The binder covers a strongly acidic surface on a putative bacterial pterin-4-alpha-carbinolamine dehydratase. Two helices, a neighbouring loop and the tail of the chain place aspartates and glutamates around a small hydrophobic patch.

The target sequence: MADLLNAQDIKSWLKKLPNWDHDKKHIERAFEFDDFSQAIEFVNGVAEIAEEDDHHPEIDIRYSKVTLRLSTHSEGGLTDLDFEVAEKIDTLVDE

The starting binder, an antibody Fv: VH: QVQLVQSGAEVKKPGASVKVSCKAFGYTFKHYAIHWVRQAPGQGLEWVGWIYARSGLTNYAQKFQGRVTMTRDTSISTAYMELSRLRSDDTAVYYCARMKPFAPPNYKLDYWGQGTMVTVSS VL: DIQMTQSPSSVSASVGDRVTIACRASQSIDKRLNWYQQRPGKAPQLLIYAASKLRSGVPSRFSGSGSGTDFTLTINSLQPEDFATYYCQQNYSKSWTFGGGTKLEIK

Predicted complex (target, then binder):
Amino acid sequence: MADLLNAQDIKSWLKKLPNWDHDKKHIERAFEFDDFSQAIEFVNGVAEIAEEDDHHPEIDIRYSKVTLRLSTHSEGGLTDLDFEVAEKIDTLVDE
Amino acid sequence: QVQLVQSGAEVKKPGASVKVSCKAFGYTFKHYAIHWVRQAPGQGLEWVGWIYARSGLTNYAQKFQGRVTMTRDTSISTAYMELSRLRSDDTAVYYCARMKPFAPPNYKLDYWGQGTMVTVSS
Amino acid sequence: DIQMTQSPSSVSASVGDRVTIACRASQSIDKRLNWYQQRPGKAPQLLIYAASKLRSGVPSRFSGSGSGTDFTLTINSLQPEDFATYYCQQNYSKSWTFGGGTKLEIK
């Protein structure tokens, strides 16, 4: 069970994850792909991570653009789980 | 250390099929695509296609549509390329190489296998 | 398919020379161009990606430039180990294509 993060913990995580934006109770990152097929393949990778961690983002797919939002609804904000999943998602696209 | 190790050389007759393997070490296989590139003796490089290791999704060069099948087994971190109805101009070294997918700066073949010589002779 | 034309097909140069290899695409590919080095009897190795970005571990004497249709690979102060064939490759379309190669002979 993960607990709500305070503002300093959130700031510390965001320094490690510079491509994720913080908005109140969630973090968000948009991804752009060459085509719809690659966007769907990326989403399939995200889904596997989410199932393994039992922690699922909101996924918005607009053709070749995917926006992911993470929060821990049961805690009413951000926990380590949100940032741990975000970190794993970044490994799908980072060099 | 990232390494791709390919199966050994093959000699085939026209009309046969060949299946080349490519085993991955030192990285998370399912996070990458595997490309296949061939090189006929004394010739340049020719792209055959790719497979995404996680999903098995493929993309083949038009020249090979209908004759090539790419597969993988994630449990042993191995990709395969099968080429059917072989003819003498399929004689080449076949390389596997990896690509991290999704972002354009990743669209590069950063690690290559040692190559597999396939000789097709009557 | 996008055709990639390399020139020259071969070049002979001395150690310490500056060598420039050209690659032309049949249509604009933005900066979606990679360069590979292949030593005799070996697999190709990535040198440069995204037209100008050096792969980690590649000596700084290698550089790439260009955008659109015209690209160059430059080797400053040629070394004996640079004897190889060089290939450009576009990743702009779903169907990847390589240039015909440029053989660099050191003498």
């Amino acid at each position: 069970m993960a607990d709500l993060l305070n503002a300093q913990d959130i700031k510390s995580w965001l320094k490690k994850l510079p491509n994720w934006d913080h908005d109140k109770k969630h973090i968000e990152r948009a991804f752009e792909f060459d085509d719809f097929s690659q966007a769907i393949e990326f989403v399939n990778g995200v889904a596997e991570i989410a199932e393994e961690d039992d922690h699922h983002p909101e996924i918005d797919i607009r053709y070749s653009k995917v926006t992911l939002r993470l929060s821990t609804h049961s805690e009413g904000g951000l926990t380590d789980l949100d940032f741990e999943v975000a970190e794993k998602i970044d490994t799908l696209v980072d060099e | 250390q990232v390494q791709l190790v390919q199966s050994g050389a093959e000699v085939k007759k026209p009309g046969a099929s060949v299946k080349v393997s490519c085993k991955a070490f030192g990285y998370t296989f399912k996070h990458y695509a595997i490309h296949w590139v061939r090189q006929a003796p004394g010739q340049g490089l020719e792209w055959v296609g790719w497979i995404y290791a996680r999903s098995g999704l493929t993309n083949y060069a038009q020249k090979f549509q209908g004759r090539v099948t790419m597969t993988r087994d994630t449990s042993i971190s191995t990709a395969y390329m099968e080429l059917s109805r072989l003819r003498s101009d399929d004689t080449a070294v076949y390389y596997c190489a990896r690509m991290k997918p999704f972002a354009p700066p990743n669209y590069k073949l950063d690690y290559w296998g040692q190559g597999t010589m396939v000789t097709v002779s009557s | 398919d996008i055709q990639m034309t390399q020139s020259p097909s071969s070049v002979s140069a001395s150690v310490g020379d500056r060598v420039t290899i050209a690659c032309r695409a049949s249509q604009s590919i933005d900066k979606r161009l990679n360069w590979y080095q292949q030593r005799p009897g070996k697999a190709p190795q990535l040198l440069i990606y995204a037209a100008s970005k050096l792969r980690s571990g590649v000596p700084s004497r290698f550089s790439g430039s260009g955008s659109g249709t015209d690209f160059t690979l430059t080797i400053n102060s040629l070394q004996p180990e640079d004897f190889a064939t060089y290939y450009c490759q576009q990743n702009y379309s779903k169907s990847w294509t390589f240039g015909g190669g440029t053989k660099l002979e050191i003498k």

Every structure and binding verdict here comes from computation, not experiment. Residues marked heavy or light belong to the antibody, and numbering runs sequentially along each chain. Each mutant is built on and compared with the reference, the best design so far.

Heavy P104S + heavy Y107I has essentially no effect on predicted binding. In CDR-H3, heavy Ser104 hydrogen-bonds to target Asp34, which the proline only grazes, while heavy Ile107 gives up the tyrosine's hydrogen bond to target Gln38. The gain and loss may cancel. The starting design remains the reference.

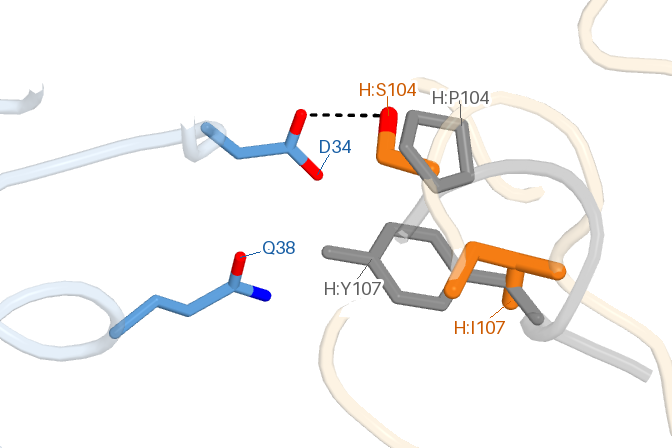
Heavy P104S + heavy Y107I near target Asp34 and Gln38, with old side chains gray, new ones orange and target residues blue. Only one of the repeated predictions is pictured each time, with dashes for its possible hydrogen bonds; the text counts only contacts that most of the models share.

In this binder, heavy K30T + light K31N reduces predicted binding. Heavy Lys30, in CDR-H1, lies against target Glu48 and forms a salt bridge that short, neutral threonine cannot replace. Light position 31 makes no lasting contact either way, so the heavy swap is the likelier cause. Neither is kept.

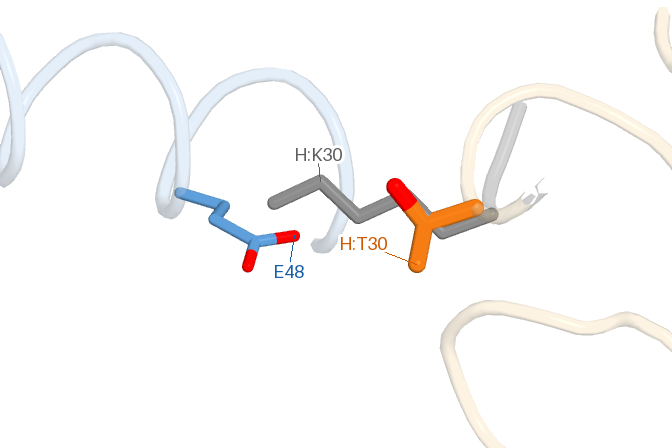
Heavy K30T beside target Glu48.

The computed verdict on heavy S55T + heavy F102I is greatly reduced binding. In the reference, heavy Ser55 hydrogen-bonds to target Glu41, and heavy Phe102 nestles among target Phe33, Glu41, Phe42 and Val93. Isoleucine may fill that patch poorly, but the mutant cannot be placed reliably on the target, and either swap could be responsible. Both are dropped.

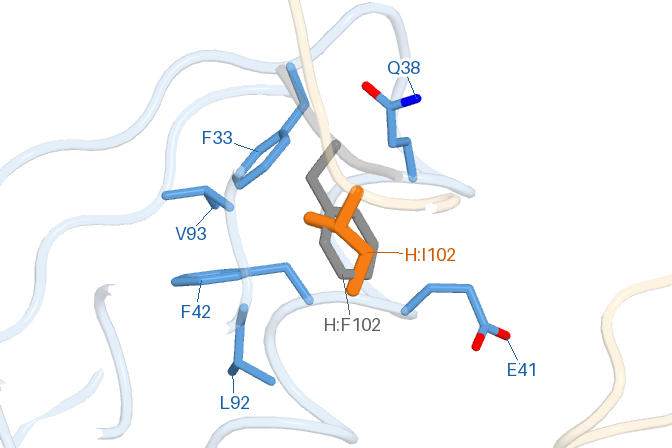
Heavy F102I among target Phe33, Glu41, Phe42 and Val93.

With heavy K100R + heavy F102W, modelled binding to the target drops. Heavy Arg100 keeps the lysine's hydrogen bond to the backbone of target Thr91 but loses hold of target Asp94. Heavy Trp102 touches target Leu92 while giving up Phe33 and Val93. Both swaps preserve chemical character, so their added bulk may be the problem. The reference stands.

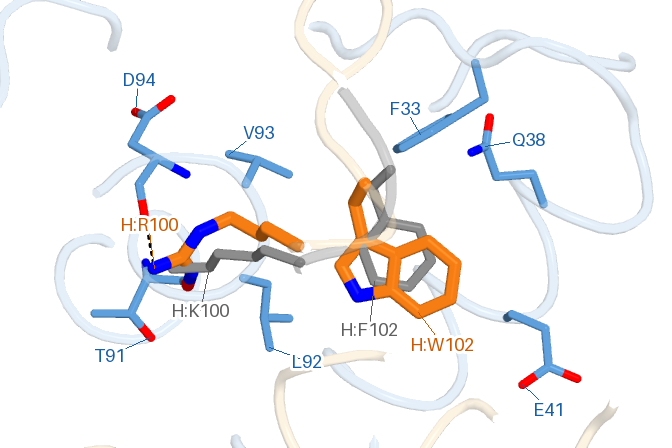
Heavy K100R + heavy F102W with target Phe33, Glu41 and Thr91 through Asp94.

Heavy A103S + heavy K108R is expected to leave the antibody binding more tightly. Heavy Ala103 only brushes target Val93, whereas serine rests against target Asp94 and hydrogen-bonds to its backbone. Heavy Lys108 skims target Glu95, whereas arginine forms a salt bridge with target Asp94. Hydrogen-bond donors and positive charge suit this acidic tail, apparently outweighing the loss of heavy Lys100's bond to that backbone and heavy Phe102's contact with target Val93. Both swaps enter the reference, and their contributions cannot be separated.

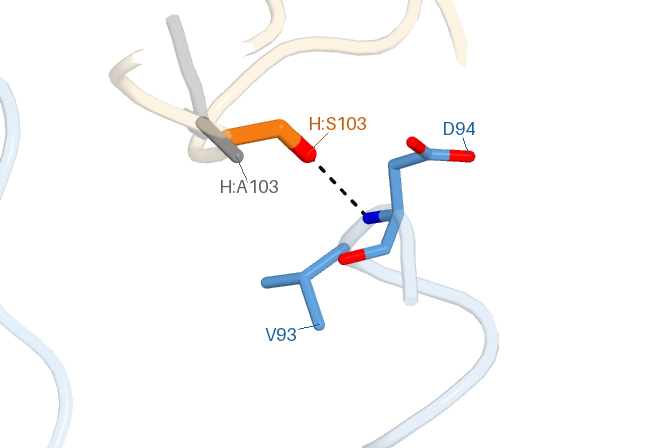
Heavy A103S beside target Val93 and Asp94.

Here's the takeaway for heavy Y107T: predicted binding deteriorates sharply. In this reference the tyrosine only lightly touches target Asp34 and Gln38, and threonine has no stable contact. Elsewhere, heavy Lys100 loses its bond to the target Thr91 backbone, and heavy Pro101 settles against the tail. The ring may help shape CDR-H3, though the earlier mutant with isoleucine here and heavy Ser104 shows it is not always required. Tyrosine stays.

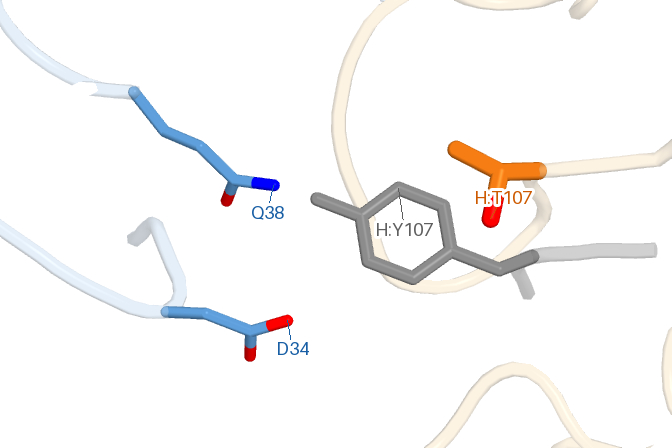
Heavy Y107T near target Asp34 and Gln38.

Heavy P101D + heavy Y107N severely weakens predicted binding, leaving no trustworthy model of the complex. Heavy Pro101 lies at the edge of target Leu92 and Val93. Aspartate there could loosen the loop and bring negative charge toward the acidic tail, but removing heavy Tyr107 might be damaging enough alone. Both swaps are discarded.

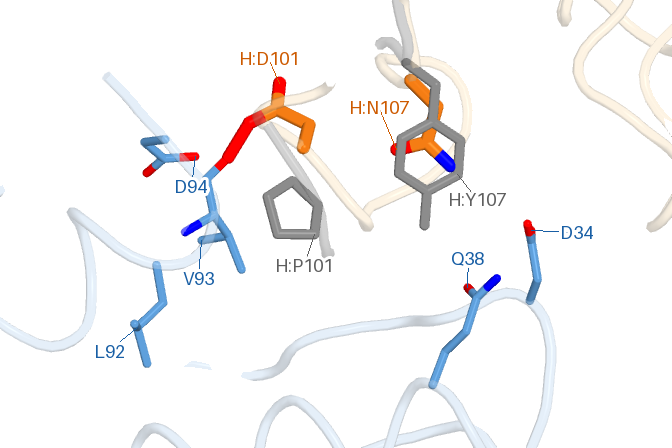
Heavy P101D + heavy Y107N with target Asp34, Gln38 and Leu92 through Asp94.

In this binder, heavy S103Y reduces modelled binding. Tyrosine lies against target Asp94 and Glu95 but lacks the serine's hydrogen bond to the Asp94 backbone. Although heavy Asn106 picks up a bond to that backbone, a small donor close to the loop seems the better fit. Serine is retained.

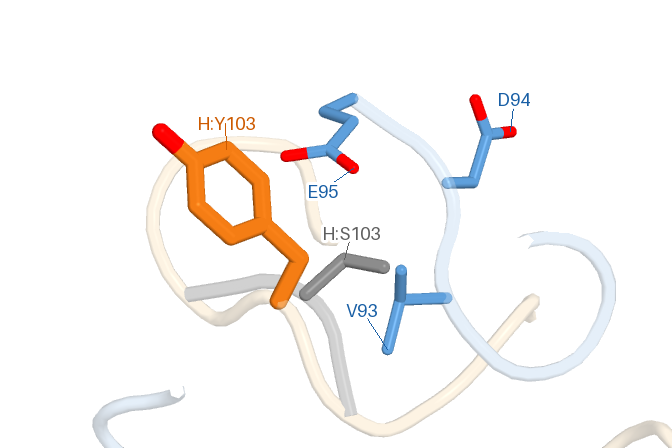
Heavy S103Y beside target Val93, Asp94 and Glu95.

The verdict on heavy Y52N + light K94Y is much weaker predicted binding. The swaps remove a CDR-H2 ring resting on target Glu41 and a CDR-L3 charge paired with target Asp35. Either loss could matter, and the mutant's placement is too uncertain to reveal new contacts. The reference is unchanged.

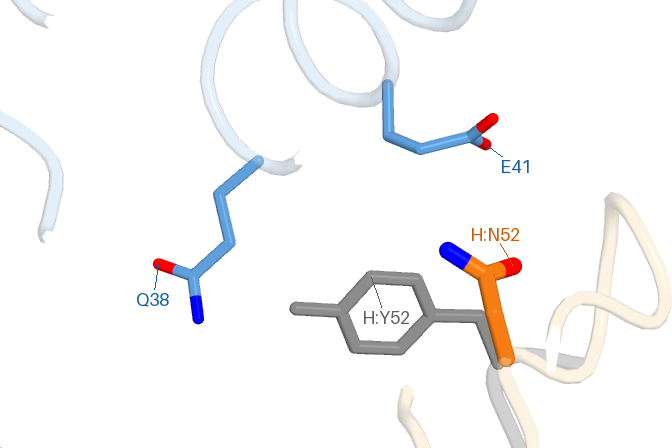
Heavy Y52N, laid onto the reference's pose, near target Gln38 and Glu41.

With heavy N106K, computed binding to the target rises. Heavy Asn106, in CDR-H3, hardly reaches target Asp94 and Glu95, while lysine settles against Asp94. Heavy Phe102 also gains contact with target Leu92. A longer, positively charged side chain plausibly suits the acidic tail, even though no salt bridge appears. This mutant becomes the reference.

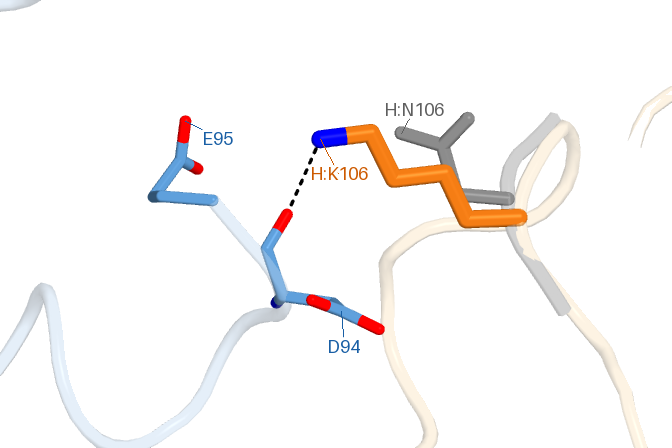
Heavy N106K beside target Asp94 and Glu95.

Heavy R54E + light Y92F is predicted to leave the antibody binding less tightly. Heavy Arg54, in CDR-H2, lies over target Gly45 and forms a salt bridge with target Glu48. Glutamate instead puts two negative charges side by side. Light position 92 has no persistent contact in either form, which points to repulsion as the cause. Neither swap is carried forward.

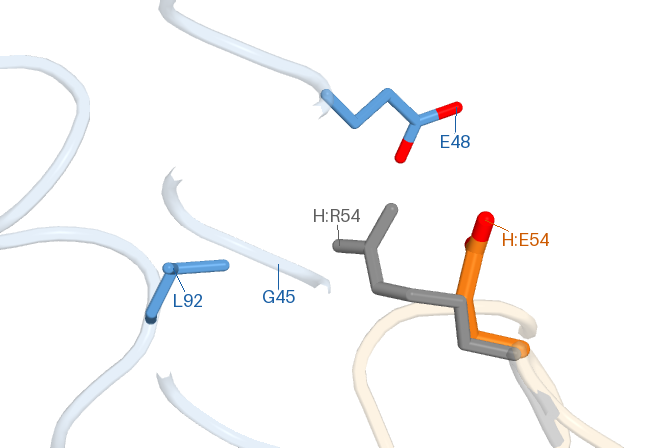
Heavy R54E with target Gly45, Glu48 and Leu92.

The takeaway for heavy K30R + heavy L57G is that predicted binding improves. Heavy Arg30 preserves the salt bridge to target Glu48, while heavy Gly57 gives up the leucine's contact with target Glu41. Elsewhere, heavy Tyr107 closes in on target Gln38, and heavy Lys100 leaves target Leu92. These changes do not clearly explain the gain or single out either swap. Both join the reference.

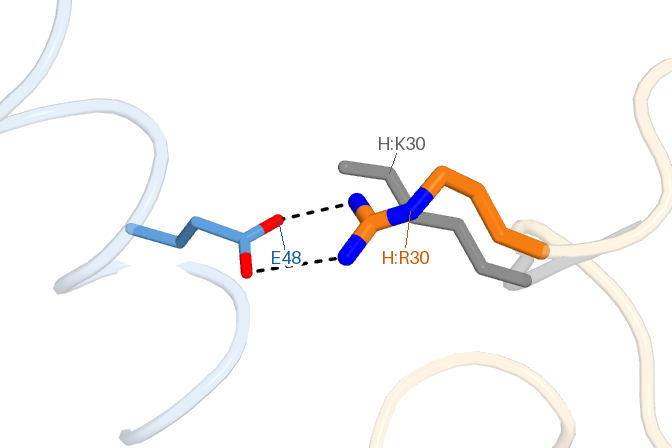
Heavy K30R beside target Glu48.

Heavy Y107T + light R32K greatly weakens computed binding, and no dependable bound arrangement emerges. In the reference, heavy Tyr107 leans on and hydrogen-bonds to target Gln38, and light Arg32, in CDR-L1, pairs with target Asp34. Lysine keeps the charge with less reach. Given its earlier showing alone, the threonine is the stronger suspect. Both swaps are set aside.

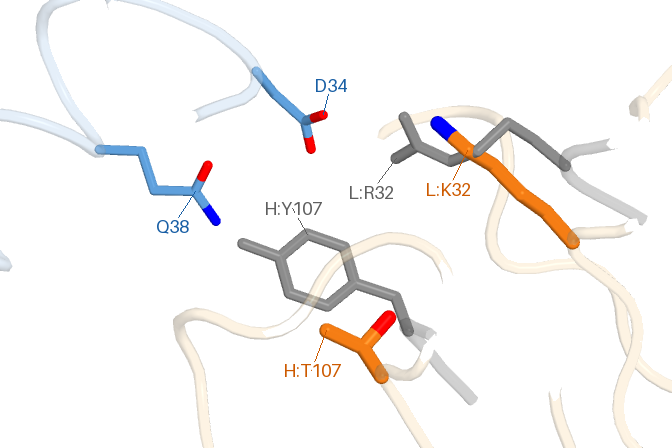
Heavy Y107T + light R32K near target Asp34 and Gln38.

In this binder, heavy P104W + heavy K106Y sharply reduces predicted binding. Heavy Trp104 keeps the proline's contacts with target Phe33 and Asp34, reaches Glu32 and hydrogen-bonds to Asp34. Heavy Tyr106, however, loses the bonds that lysine now makes to the backbone of target Asp94 and Glu95. Heavy Ser103 also releases the tail, and heavy Tyr107 loses its hydrogen bond. Extra contact on one side apparently cannot repay these losses, so the reference stays.

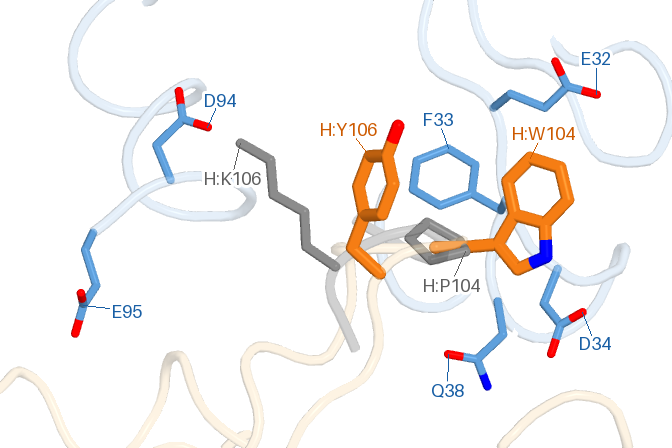
Heavy P104W + heavy K106Y with target Glu32 through Asp34, Asp94 and Glu95.

The modelled verdict on heavy S103K is reduced binding. Lysine trades the serine's backbone hydrogen bond for a salt bridge with target Asp94, but comes close to the positive target Arg29. Heavy Lys106 also lets go of target Asp94, and heavy Arg54 loses its bridge to target Glu48. Even on an acidic surface, added positive charge may meet repulsion or compete with its neighbours. Serine stays.

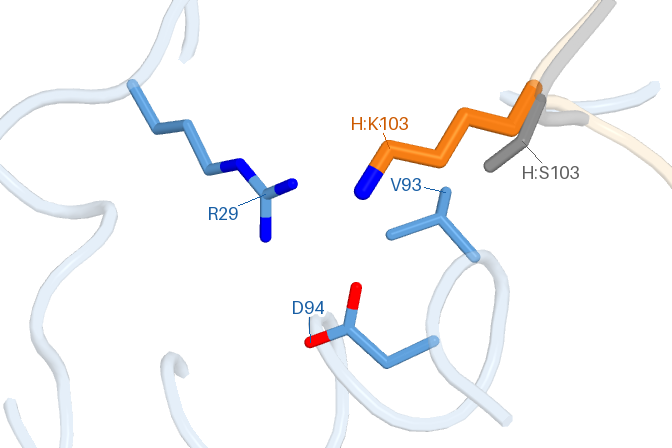
Heavy S103K with target Arg29, Val93 and Asp94.

With heavy F102W + heavy Y107W, predicted binding falls steeply. In the reference, heavy Phe102 spans the hydrophobic patch and heavy Tyr107 holds target Gln38. The larger rings may not fit, but without a credible structure for the mutant, that remains a guess. Neither is adopted.

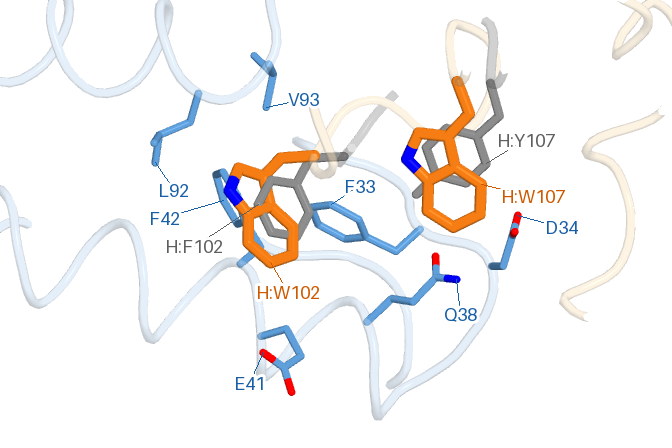
Heavy F102W + heavy Y107W among target Phe33, Gln38, Glu41, Phe42, Leu92 and Val93.

Heavy R30T + heavy P104T is expected to leave the antibody binding far less tightly. Heavy Thr30 again forfeits the salt bridge to target Glu48. Heavy Thr104 stays against target Asp34 and hydrogen-bonds to Gln38, but loses the proline's contact with Phe33. Heavy Lys100 and Ser103 also shift their hold along the tail. The damage may be shared between the swaps, and both are rejected.

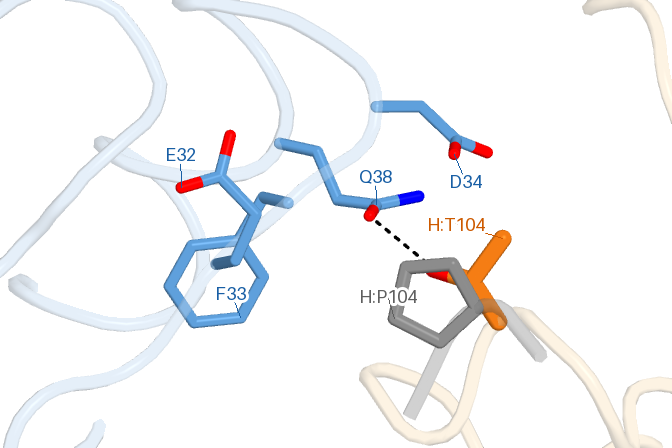
Heavy P104T with target Glu32, Phe33, Asp34 and Gln38.

The best design overall carries heavy K30R + L57G + A103S + N106K + K108R, with the light chain unchanged. Its interface is modelled with confidence, and it is predicted to bind far better than the starting antibody.

Its sequence: VH: QVQLVQSGAEVKKPGASVKVSCKAFGYTFRHYAIHWVRQAPGQGLEWVGWIYARSGGTNYAQKFQGRVTMTRDTSISTAYMELSRLRSDDTAVYYCARMKPFSPPKYRLDYWGQGTMVTVSS VL: DIQMTQSPSSVSASVGDRVTIACRASQSIDKRLNWYQQRPGKAPQLLIYAASKLRSGVPSRFSGSGSGTDFTLTINSLQPEDFATYYCQQNYSKSWTFGGGTKLEIK

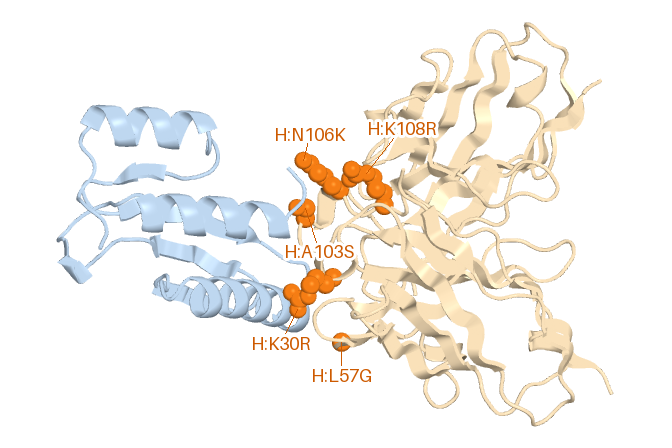
The whole final complex, with the target pale blue, the binder pale orange and side chains that differ from the start as orange spheres.

The predictions favor a binder with a hydrophobic centre ringed by well-placed positive charges. Heavy Phe102 supplies the centre, against target Phe33, Phe42, Leu92 and Val93, with heavy Pro104 alongside and heavy Tyr107 on target Gln38. Heavy Arg30 and Arg54 pair with target Glu48, while heavy Tyr52, Arg54 and Ser55 surround target Glu41. Light Arg32 and Lys94 meet target Asp34 and Asp35. Around the target's tail, the preference is for long basic side chains at heavy 100, 106 and 108 and a small hydrogen-bond donor at heavy 103, with much of the grip made on backbone.

The predictions argue against removing or reversing the charges facing target Glu48, enlarging heavy Ser103, or putting threonine at heavy 107. Every mutant that replaces heavy Phe102 also fares worse, though always with a second swap present. New contacts elsewhere appear to be a poor trade when they cost the backbone hydrogen bonds that hold the acidic tail.